The target is cypemycin methyltransferase from Actinomycetes.

Target sequence: MDASDWDERYRAVTQPWGIDPAGTVATRVADLDPGTAVDLACGDGRHARWLAEHGWSVTGVDYSSVAIDRARSADVDSAVKWEVGDATSWTTESDVDLVLVSFLHLPLAELVDTLRRVAGWVAPGGRVMYLGHSIENYHRGVGGPPEPDILPGISDLARAAEGFRVYALEHVVRAQDDGFAIDILLEFGPWDRR

Starting nanobody, numbered sequentially along the chain: QVQLVESGGGLVQAGGSLRLSCAASGRTSRLAMMGWFRQAQGKEREFVATIMRLGGPTYYTNSVKGRFTISRDDATNTVYLQMNSLKPEDTAIYYCAAGREFTASFFRHPLFYDYWGQGTQVTVSS

In silico complex, binder last:
């Protein structure tokens, strides 16, 4: 196996929106020591499987039993614990090191409440990582939901992180065939002062 | 799915200039940025410059600001690095790199670039 084979494996790991995780998720997670993780609203489980492949102990949660059935079928080694649950009410029984929330479409007040609630699961030094379509995508991007009421901006996510340590709050620009899609990343968690 | 081919490296005396080119082929519409990293012998690969597609902004590492200029020809999917006032410290293998995403926090990090060229040697003699 030569350098080009390694580069191809690396590109597969960072390919967005299919088998591989979003490139931003992979990049931010690469510097973290693996621990326990929850993928909340995991869909068919692409991020959960990627995390498990990279050393995390993962629970994937989605309210769609169809999505969870697909996720289980794609997880041939049973590397992830899959659960059917509502992102707005499901809870873990013990602290975790990472909560991933990606492309969860909720009314903004409910999204903020959910992000604040799940931050309570996070052990010291751990993180909540939110990735979703930005309100900026509605105004100047391509694709994504056409409804501004479910699209957070910087101020909405700053409100979710109030009282927590913020590691990142910024837009992610993704190239598309016909322009750019604009996502927003919030990475936050408890302060280390305990 | 994307190939990057560098050219334009070589030997130059301190104070001189070189122009590097990087031609991208394949599925280039999915690239958000193209840029340059360099690796001196015995050192880690370091960020030099990047430019966003469709007339987007340019970014440089501090040690090359004012001396290097990155530019892009969208019609040919080619990125150029004009290197002026070259110093012996600029001696390195220069790699073209391209990424599908851009963020203000990560554009300097090699893991954020999905595709890489083979590299071209630049040697600046005293």
């Amino acid at each position: 196996m030569d350098a080009s084979d390694w580069d191809e494996r690396y590109r597969a790991v960072t390919q967005p929106w299919g088998i591989d995780p979003a490139g931003t998720v992979a990049t931010r997670v690469a510097d973290l020591d693996p621990g326990t993780a929850v993928d909340l609203a995991c869909g068919d489980g692409r991020h959960a499987r990627w995390l498990a492949e990279h050393g995390w102990s993962v629970t994937g949660v989605d309210y769609s039993s169809v999505a969870i059935d697909r996720a289980r079928s794609a997880d041939v080694d049973s590397a992830v614990k899959w659960e059917v649950g509502d992102a707005t009410s499901w809870t873990t029984e013990s602290d975790v090191d990472l909560v991933l929330v990606s492309f969860l479409h909720l009314p903004l007040a409910e999204l903020v409440d959910t992000l604040r609630r799940v931050a309570g699961w996070v052990a010291p030094g751990g993180r909540v990582m939110y990735l979703g379509h930005s309100i900026e995508n509605y105004h100047r991007g391509v694709g994504g939901p056409p409804e501004p009421d479910i699209l957070p901006g910087i101020s909405d996510l700053a409100r979710a992180a109030e009282g927590f340590r913020v590691y990142a709050l910024e837009h992610v620009v993704r190239a598309q065939d016909d322009g750019f899609a604009i996502d927003i990343l919030l990475e936050f968690g408890p302060w280390d002062r305990r | 799915q994307v190939q990057l081919v560098e050219s334009g490296g070589g030997l130059v005396q301190a104070g001189g200039s070189l122009r590097l080119s990087c031609a991208a082929s394949g599925r280039t519409s999915r690239l958000a940025m193209m840029g340059w990293f360099r690796q001196a012998q015995g050192k880690e690969r370091e960020f030099v410059a990047t430019i966003m597609r469709l007339g987007g902004p340019t970014y440089y590492t501090n040690s090359v600001k004012g001396r290097f200029t990155i530019s892009r020809d969208d019609a040919t999917n080619t990125v150029y690095l004009q290197m002026n006032s070259l110093k012996p410290e600029d001696t390195a293998i220069y790699y073209c790199a391209a990424g599908r995403e851009f963020t203000a926090s990560f554009f300097r990090h090699p893991l954020f670039y999905d595709y890489w060229g083979q590299g071209t040697q630049v040697t600046v003699s005293s």

All structures, and every gain, loss or tie described here, are computational estimates rather than measurements.

## Variant 1: S29->H

Scoring of S29->H against the target places its predicted binding far below that of the running best, which is the starting nanobody. Binder S29, in CDR1, makes a hydrogen bond to D177 in a target loop. With histidine there, the model cannot place the nanobody on the target with confidence, so there are no new contacts to compare. A rigid imidazole ring may be hard to fit where the small hydroxyl sits. S29 stays.

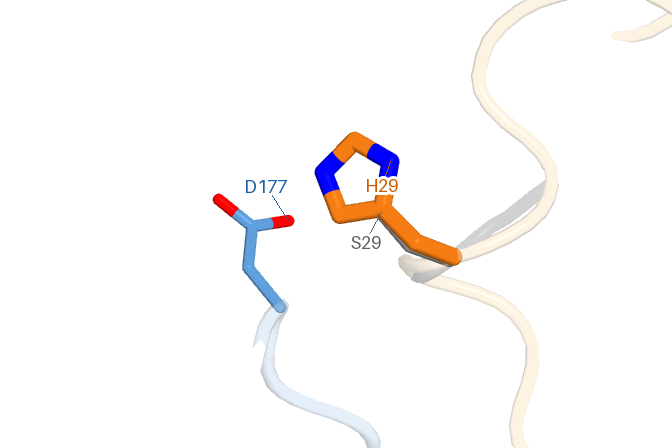
S29->H beside target D177, with the variant laid onto the earlier pose, the old side chain in gray, the new one in orange and target residues in blue. Dashes in these pictures mark polar contacts in a single prediction; a bond that most other predictions lack is treated as absent in the text.

## Variant 2: D114->F

Assessed in the model, the D114->F binder underperforms the running best by a wide margin. Binder D114, late in CDR3, has no consistent contact with the target, yet the phenylalanine variant has no reliable docked position. Lost contacts cannot explain this. One possibility is that a large hydrophobic ring in place of a small polar group disturbs how CDR3 sits. The mutation is dropped.

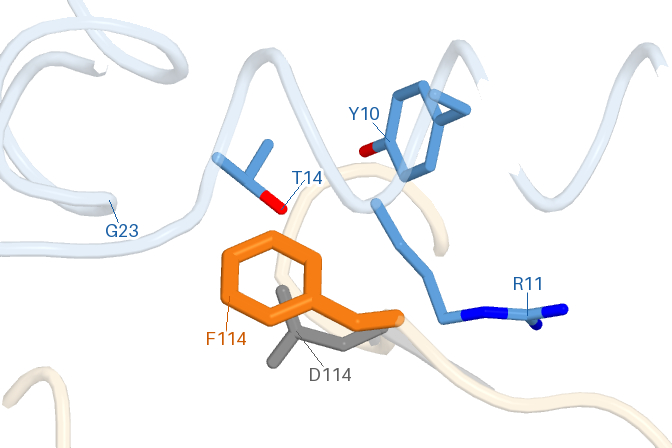
D114->F laid onto the earlier pose, with target Y10, R11, T14 and G23.

## Variant 3: F102->L

The predicted effect of F102->L on target engagement is a large reduction relative to the running best. Binder F102, in CDR3, forms a backbone-to-backbone hydrogen bond with V173 in a target strand. Leucine has the same backbone groups, but the modelled complex becomes uncertain. This suggests that the aromatic ring helps hold the loop in position for strand pairing, and that being hydrophobic is not enough. F102 is retained.

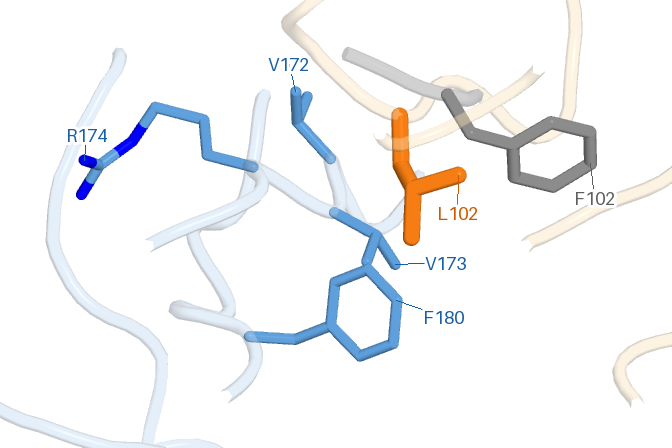
F102->L laid onto the earlier pose, with target V172, V173, R174 and F180.

## Variant 4: Y115->G

After Y115->G, the binder is expected to lose a great deal of affinity relative to the running best. Binder Y115 lies at the end of CDR3 and makes no lasting target contact, and the glycine variant yields no trustworthy pose. Glycine removes the whole side chain and frees the backbone, so the cost may come from weaker support at the base of the loop. Y115 stays.

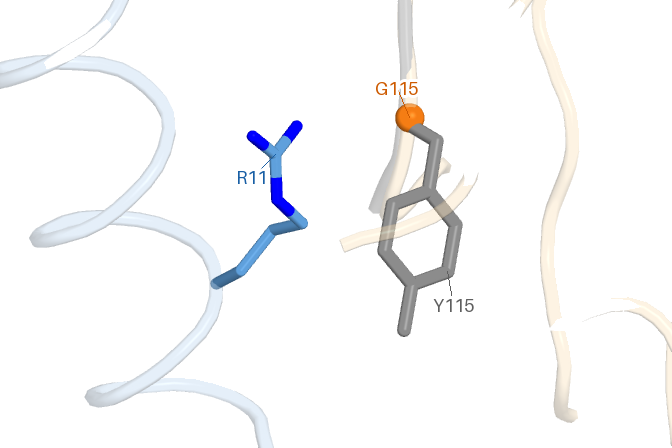
Y115->G laid onto the earlier pose, with target R11.

## Variant 5: Y115->D

Against the running best, the Y115->D variant loses heavily on predicted affinity. Again the tyrosine has no steady target contact to give up, and again the binder's placement becomes unreliable. Aspartate is less flexible than glycine, so backbone freedom alone would not account for both results. Both mutations remove the aromatic ring, which plausibly supports the nanobody's own structure. The running best is unchanged.

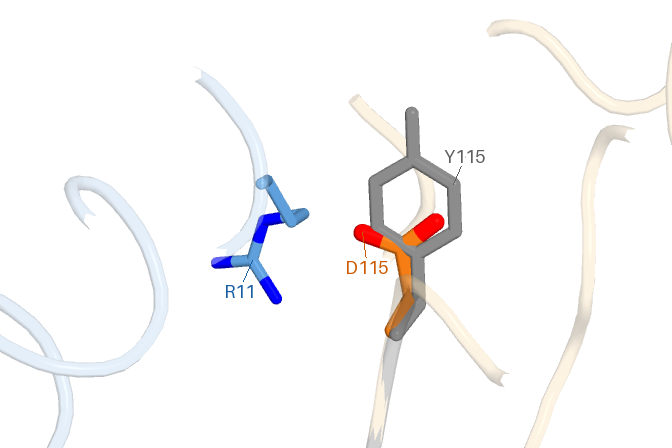
Y115->D laid onto the earlier pose, with target R11.

## Variant 6: S29->K

The S29->K variant is predicted to bind the target about as well as the running best. The serine's hydrogen bond to target D177 gives way to a lysine lying against that residue, with no salt bridge despite the opposite charges. The hydrogen bond therefore looks replaceable, and length alone is not what troubles histidine here. A flexible chain may adjust where a ring cannot. With no gain, S29 is kept.

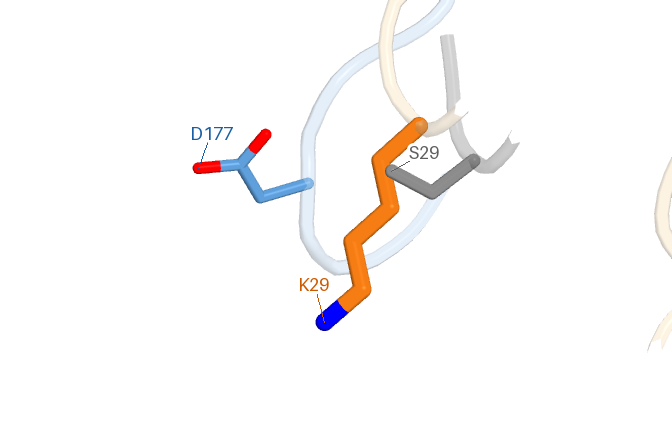
S29->K with target D177.

## Variant 7: R30->L

Scoring of R30->L puts its predicted binding level with the running best. Binder R30, in CDR1, rests against target Q176 and forms a salt bridge with D177. Leucine keeps the Q176 contact and gives up the charge pair. The salt bridge seems to add little here, perhaps because water competes for both charges, while leucine can stand in for the hydrocarbon part of arginine. R30 remains.

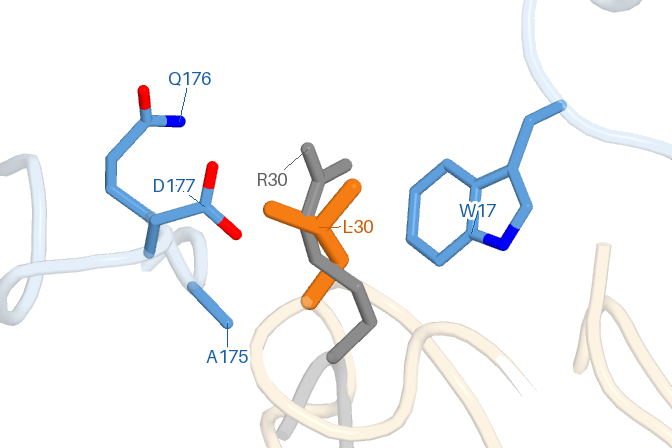
R30->L with target W17, A175, Q176 and D177.

## Variant 8: R100->L

On assessment of R100->L, the modelled binder falls far short of the running best. Binder R100, in CDR3, pairs its backbone with that of target A175, on the same strand that F102 binds. The leucine variant cannot be docked with confidence. Since leucine could make the same backbone bond, that contact does not explain the loss. Arginine's reach or polar tip may help position the loop. R100 is kept.

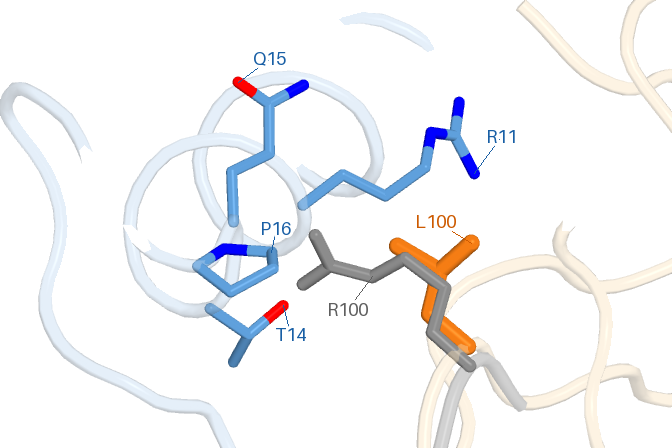
R100->L laid onto the earlier pose, with target R11, T14, Q15 and P16.

## Variant 9: H109->R

The computed effect of H109->R on target engagement is an improvement over the running best. Histidine at this CDR3 position only grazes D31 on the target helix. Arginine forms a salt bridge with D31 and also lies against T27, one helical turn away. Its greater length and dependable positive charge probably let it use both a surface and an acid that histidine hardly reaches. H109->R is carried forward into the new running best.

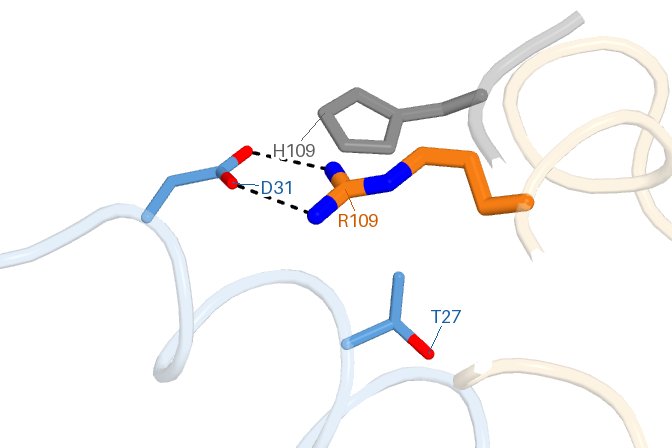
H109->R with target T27 and D31.

## Variant 10: D114->N

After D114->N, the binder is expected to match the running best, which now carries R109, in affinity. The aspartate has no steady target contact, and asparagine merely brushes target T14 and Q15. Asparagine keeps the size and polarity of aspartate without its charge. Taken with the phenylalanine result, this suggests that a small polar side chain suits position 114 and that the negative charge is optional. D114 stays.

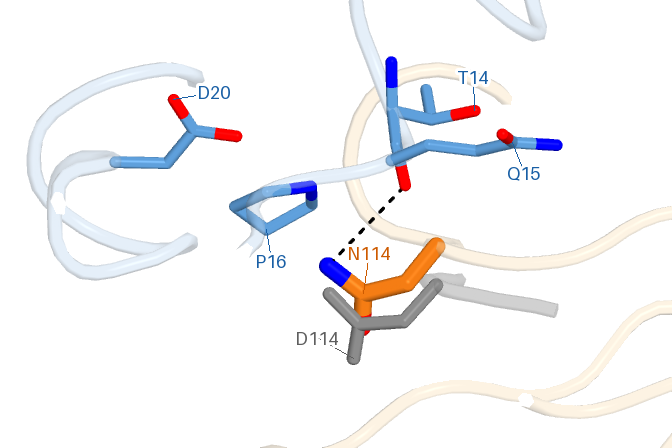
D114->N with target T14, Q15, P16 and D20.

## Variant 11: R27->F

Against the running best, the R27->F variant loses on predicted affinity. In the current model, binder R27 in CDR1 forms a salt bridge with target D177. Phenylalanine cannot pair with the acid and finds no steady contact in exchange. This may be the difference from R30->L, which also gives up a bridge to D177 but still touches Q176. R27 is retained.

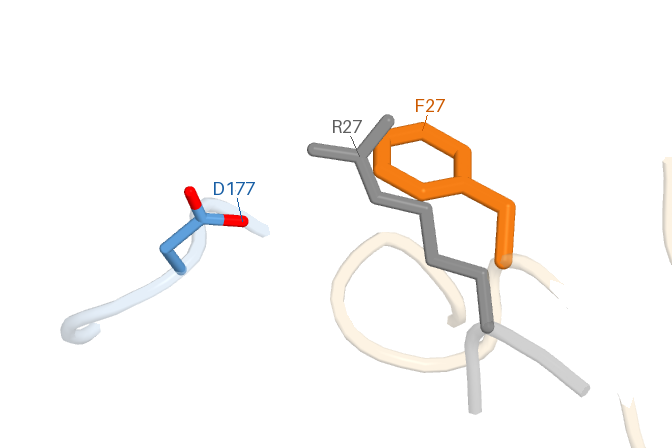
R27->F with target D177.

## Variant 12: E101->S

The E101->S variant is predicted to bind the target less well than the running best. Binder E101, in CDR3, spans helix and strand. It hydrogen-bonds to the backbone of target G23 and T24 and to the T24 side chain, while lying against G23, V172 and R174. Serine keeps only the R174 contact.

Elsewhere, binder M52 loses contact with target V173, and the backbone of binder A104 gains a hydrogen bond to target E170. Serine is probably too short to reach the start of the helix, where exposed backbone NH groups are good partners for a carboxylate. E101 stays.

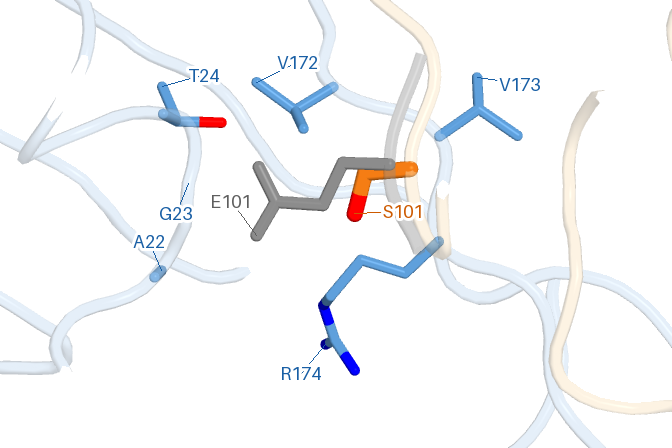
E101->S with target A22, G23, T24, V172, V173 and R174.

## Variant 13: T103->A

Scoring of T103->A places its predicted binding above the running best. Threonine and alanine both touch target V172 from this CDR3 position, so the contact changes lie elsewhere. The backbone of binder A104 gains a hydrogen bond to target E170, and binder F106 meets target L185.

There are costs too. Binder R53 loses its hydrogen bond to the backbone of target G179, binder E101 loses its close contact with G23 and its bond to the T24 side chain, and binder R109 approaches the like-charged target R28. These mixed changes do not clearly explain the gain, though removing a branched side chain may let the loop settle against the strand. T103->A joins H109->R in the running best.

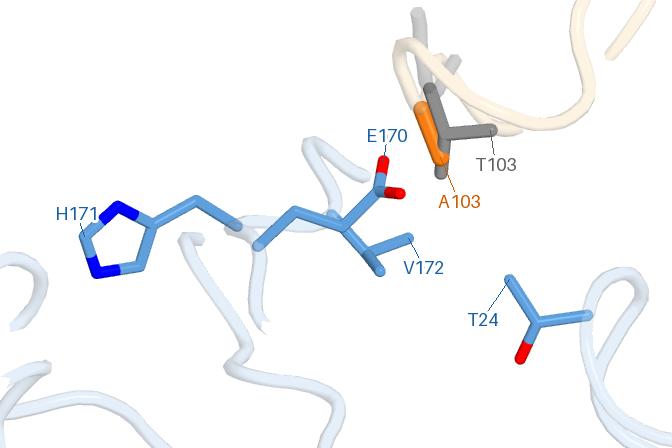
T103->A with target T24, E170, H171 and V172.

## Variant 14: F112->Y

Assessed computationally, the F112->Y binder underperforms the running best. Binder F112, in CDR3, covers G23 and T24 on the target helix. Tyrosine lies against G23 and T27 and hydrogen-bonds to T24. Binder E101 also regains its bond to T24 and binder R109 no longer crowds target R28, but binder A103 loses contact with target V172.

The added hydrogen bonds do not translate into a better prediction. The hydroxyl may be costly to bury, or may nudge the loop away from the strand, although the contacts do not settle this. F112 is kept.

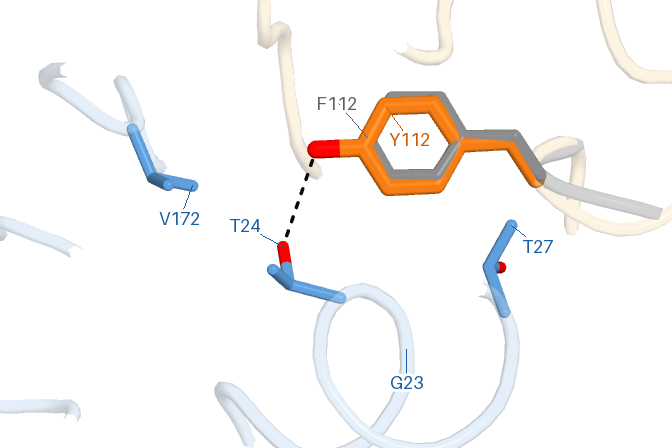
F112->Y with target G23, T24, T27 and V172, the old binder laid onto the new pose.

## Variant 15: F106->L

The predicted effect of F106->L is improved target engagement relative to the running best. Binder F106, in CDR3, sits against target T24, T27, R28 and L185. Leucine keeps the helix contacts and gives up L185.

Around the interface, binder S29 gains close contact with target D177, binder R53 recovers its bond to the G179 backbone, and binder E101 again lies against G23. The like-charge approach of binder R109 to target R28 disappears, as does the contact of binder A103 with V172. A smaller, more adaptable hydrophobic side chain may fit the helix while letting the other loops seat better. F106->L is carried forward.

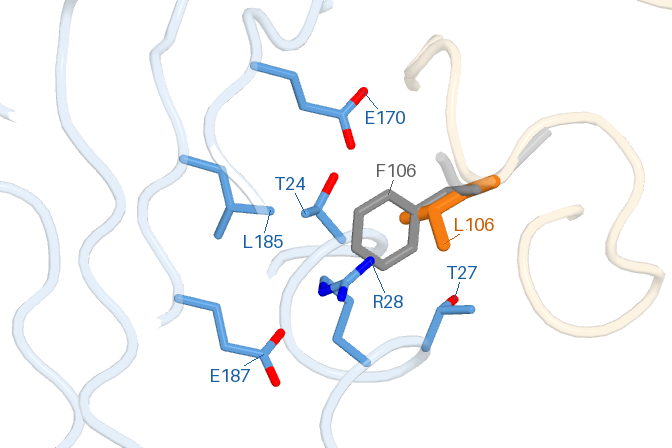
F106->L with target T24, T27, R28, E170, L185 and E187.

## The overall best design

The best design combines H109->R, T103->A and F106->L, all in CDR3. It is predicted to bind far better than the starting nanobody, and its interface is modelled with confidence.

Final sequence: QVQLVESGGGLVQAGGSLRLSCAASGRTSRLAMMGWFRQAQGKEREFVATIMRLGGPTYYTNSVKGRFTISRDDATNTVYLQMNSLKPEDTAIYYCAAGREFAASLFRRPLFYDYWGQGTQVTVSS

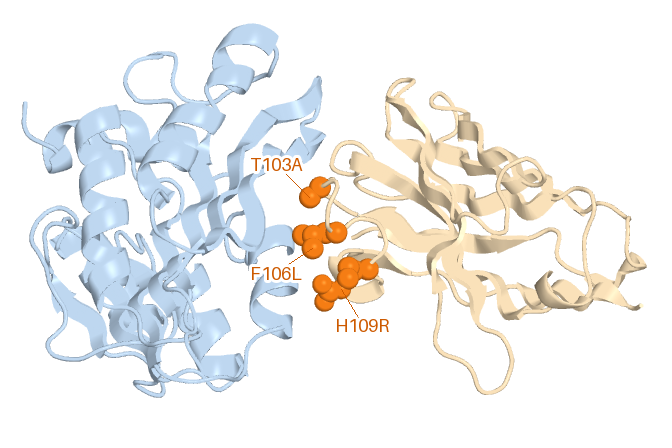
The whole final complex, with the target in pale blue, the binder in pale orange and the side chains that differ from the start as orange spheres.

## What this target wants from a binder

The predictions favor a CDR3 that pairs with the target strand while covering the nearby helix. Binder R100 and F102 bond backbone to backbone with target A175 and V173, and A104 and S105 hydrogen-bond to E170. Arginine at 100 and phenylalanine at 102 are strongly preferred to leucine, and a small alanine is preferred to threonine at 103.

On the helix, the models favor glutamate at binder 101 to bond with target G23 and T24, leucine at 106 against T24, T27 and R28, and phenylalanine without a hydroxyl at 112. A long, positive arginine at 109 reaches target D31.

CDR1 gathers around target D177, where arginine is favored at binder 27, serine or lysine is accepted at 29, and arginine or leucine at 30. In CDR2, M52, R53 and L54 contact target V173, Q176, G179 and F180, but no variant tests them.

The predictions argue against shortening E101, placing an aromatic ring at 27, 29 or 114, or removing the ring at 102 or 115. Positions 114 and 115 show that a residue with little target contact can still be costly to change.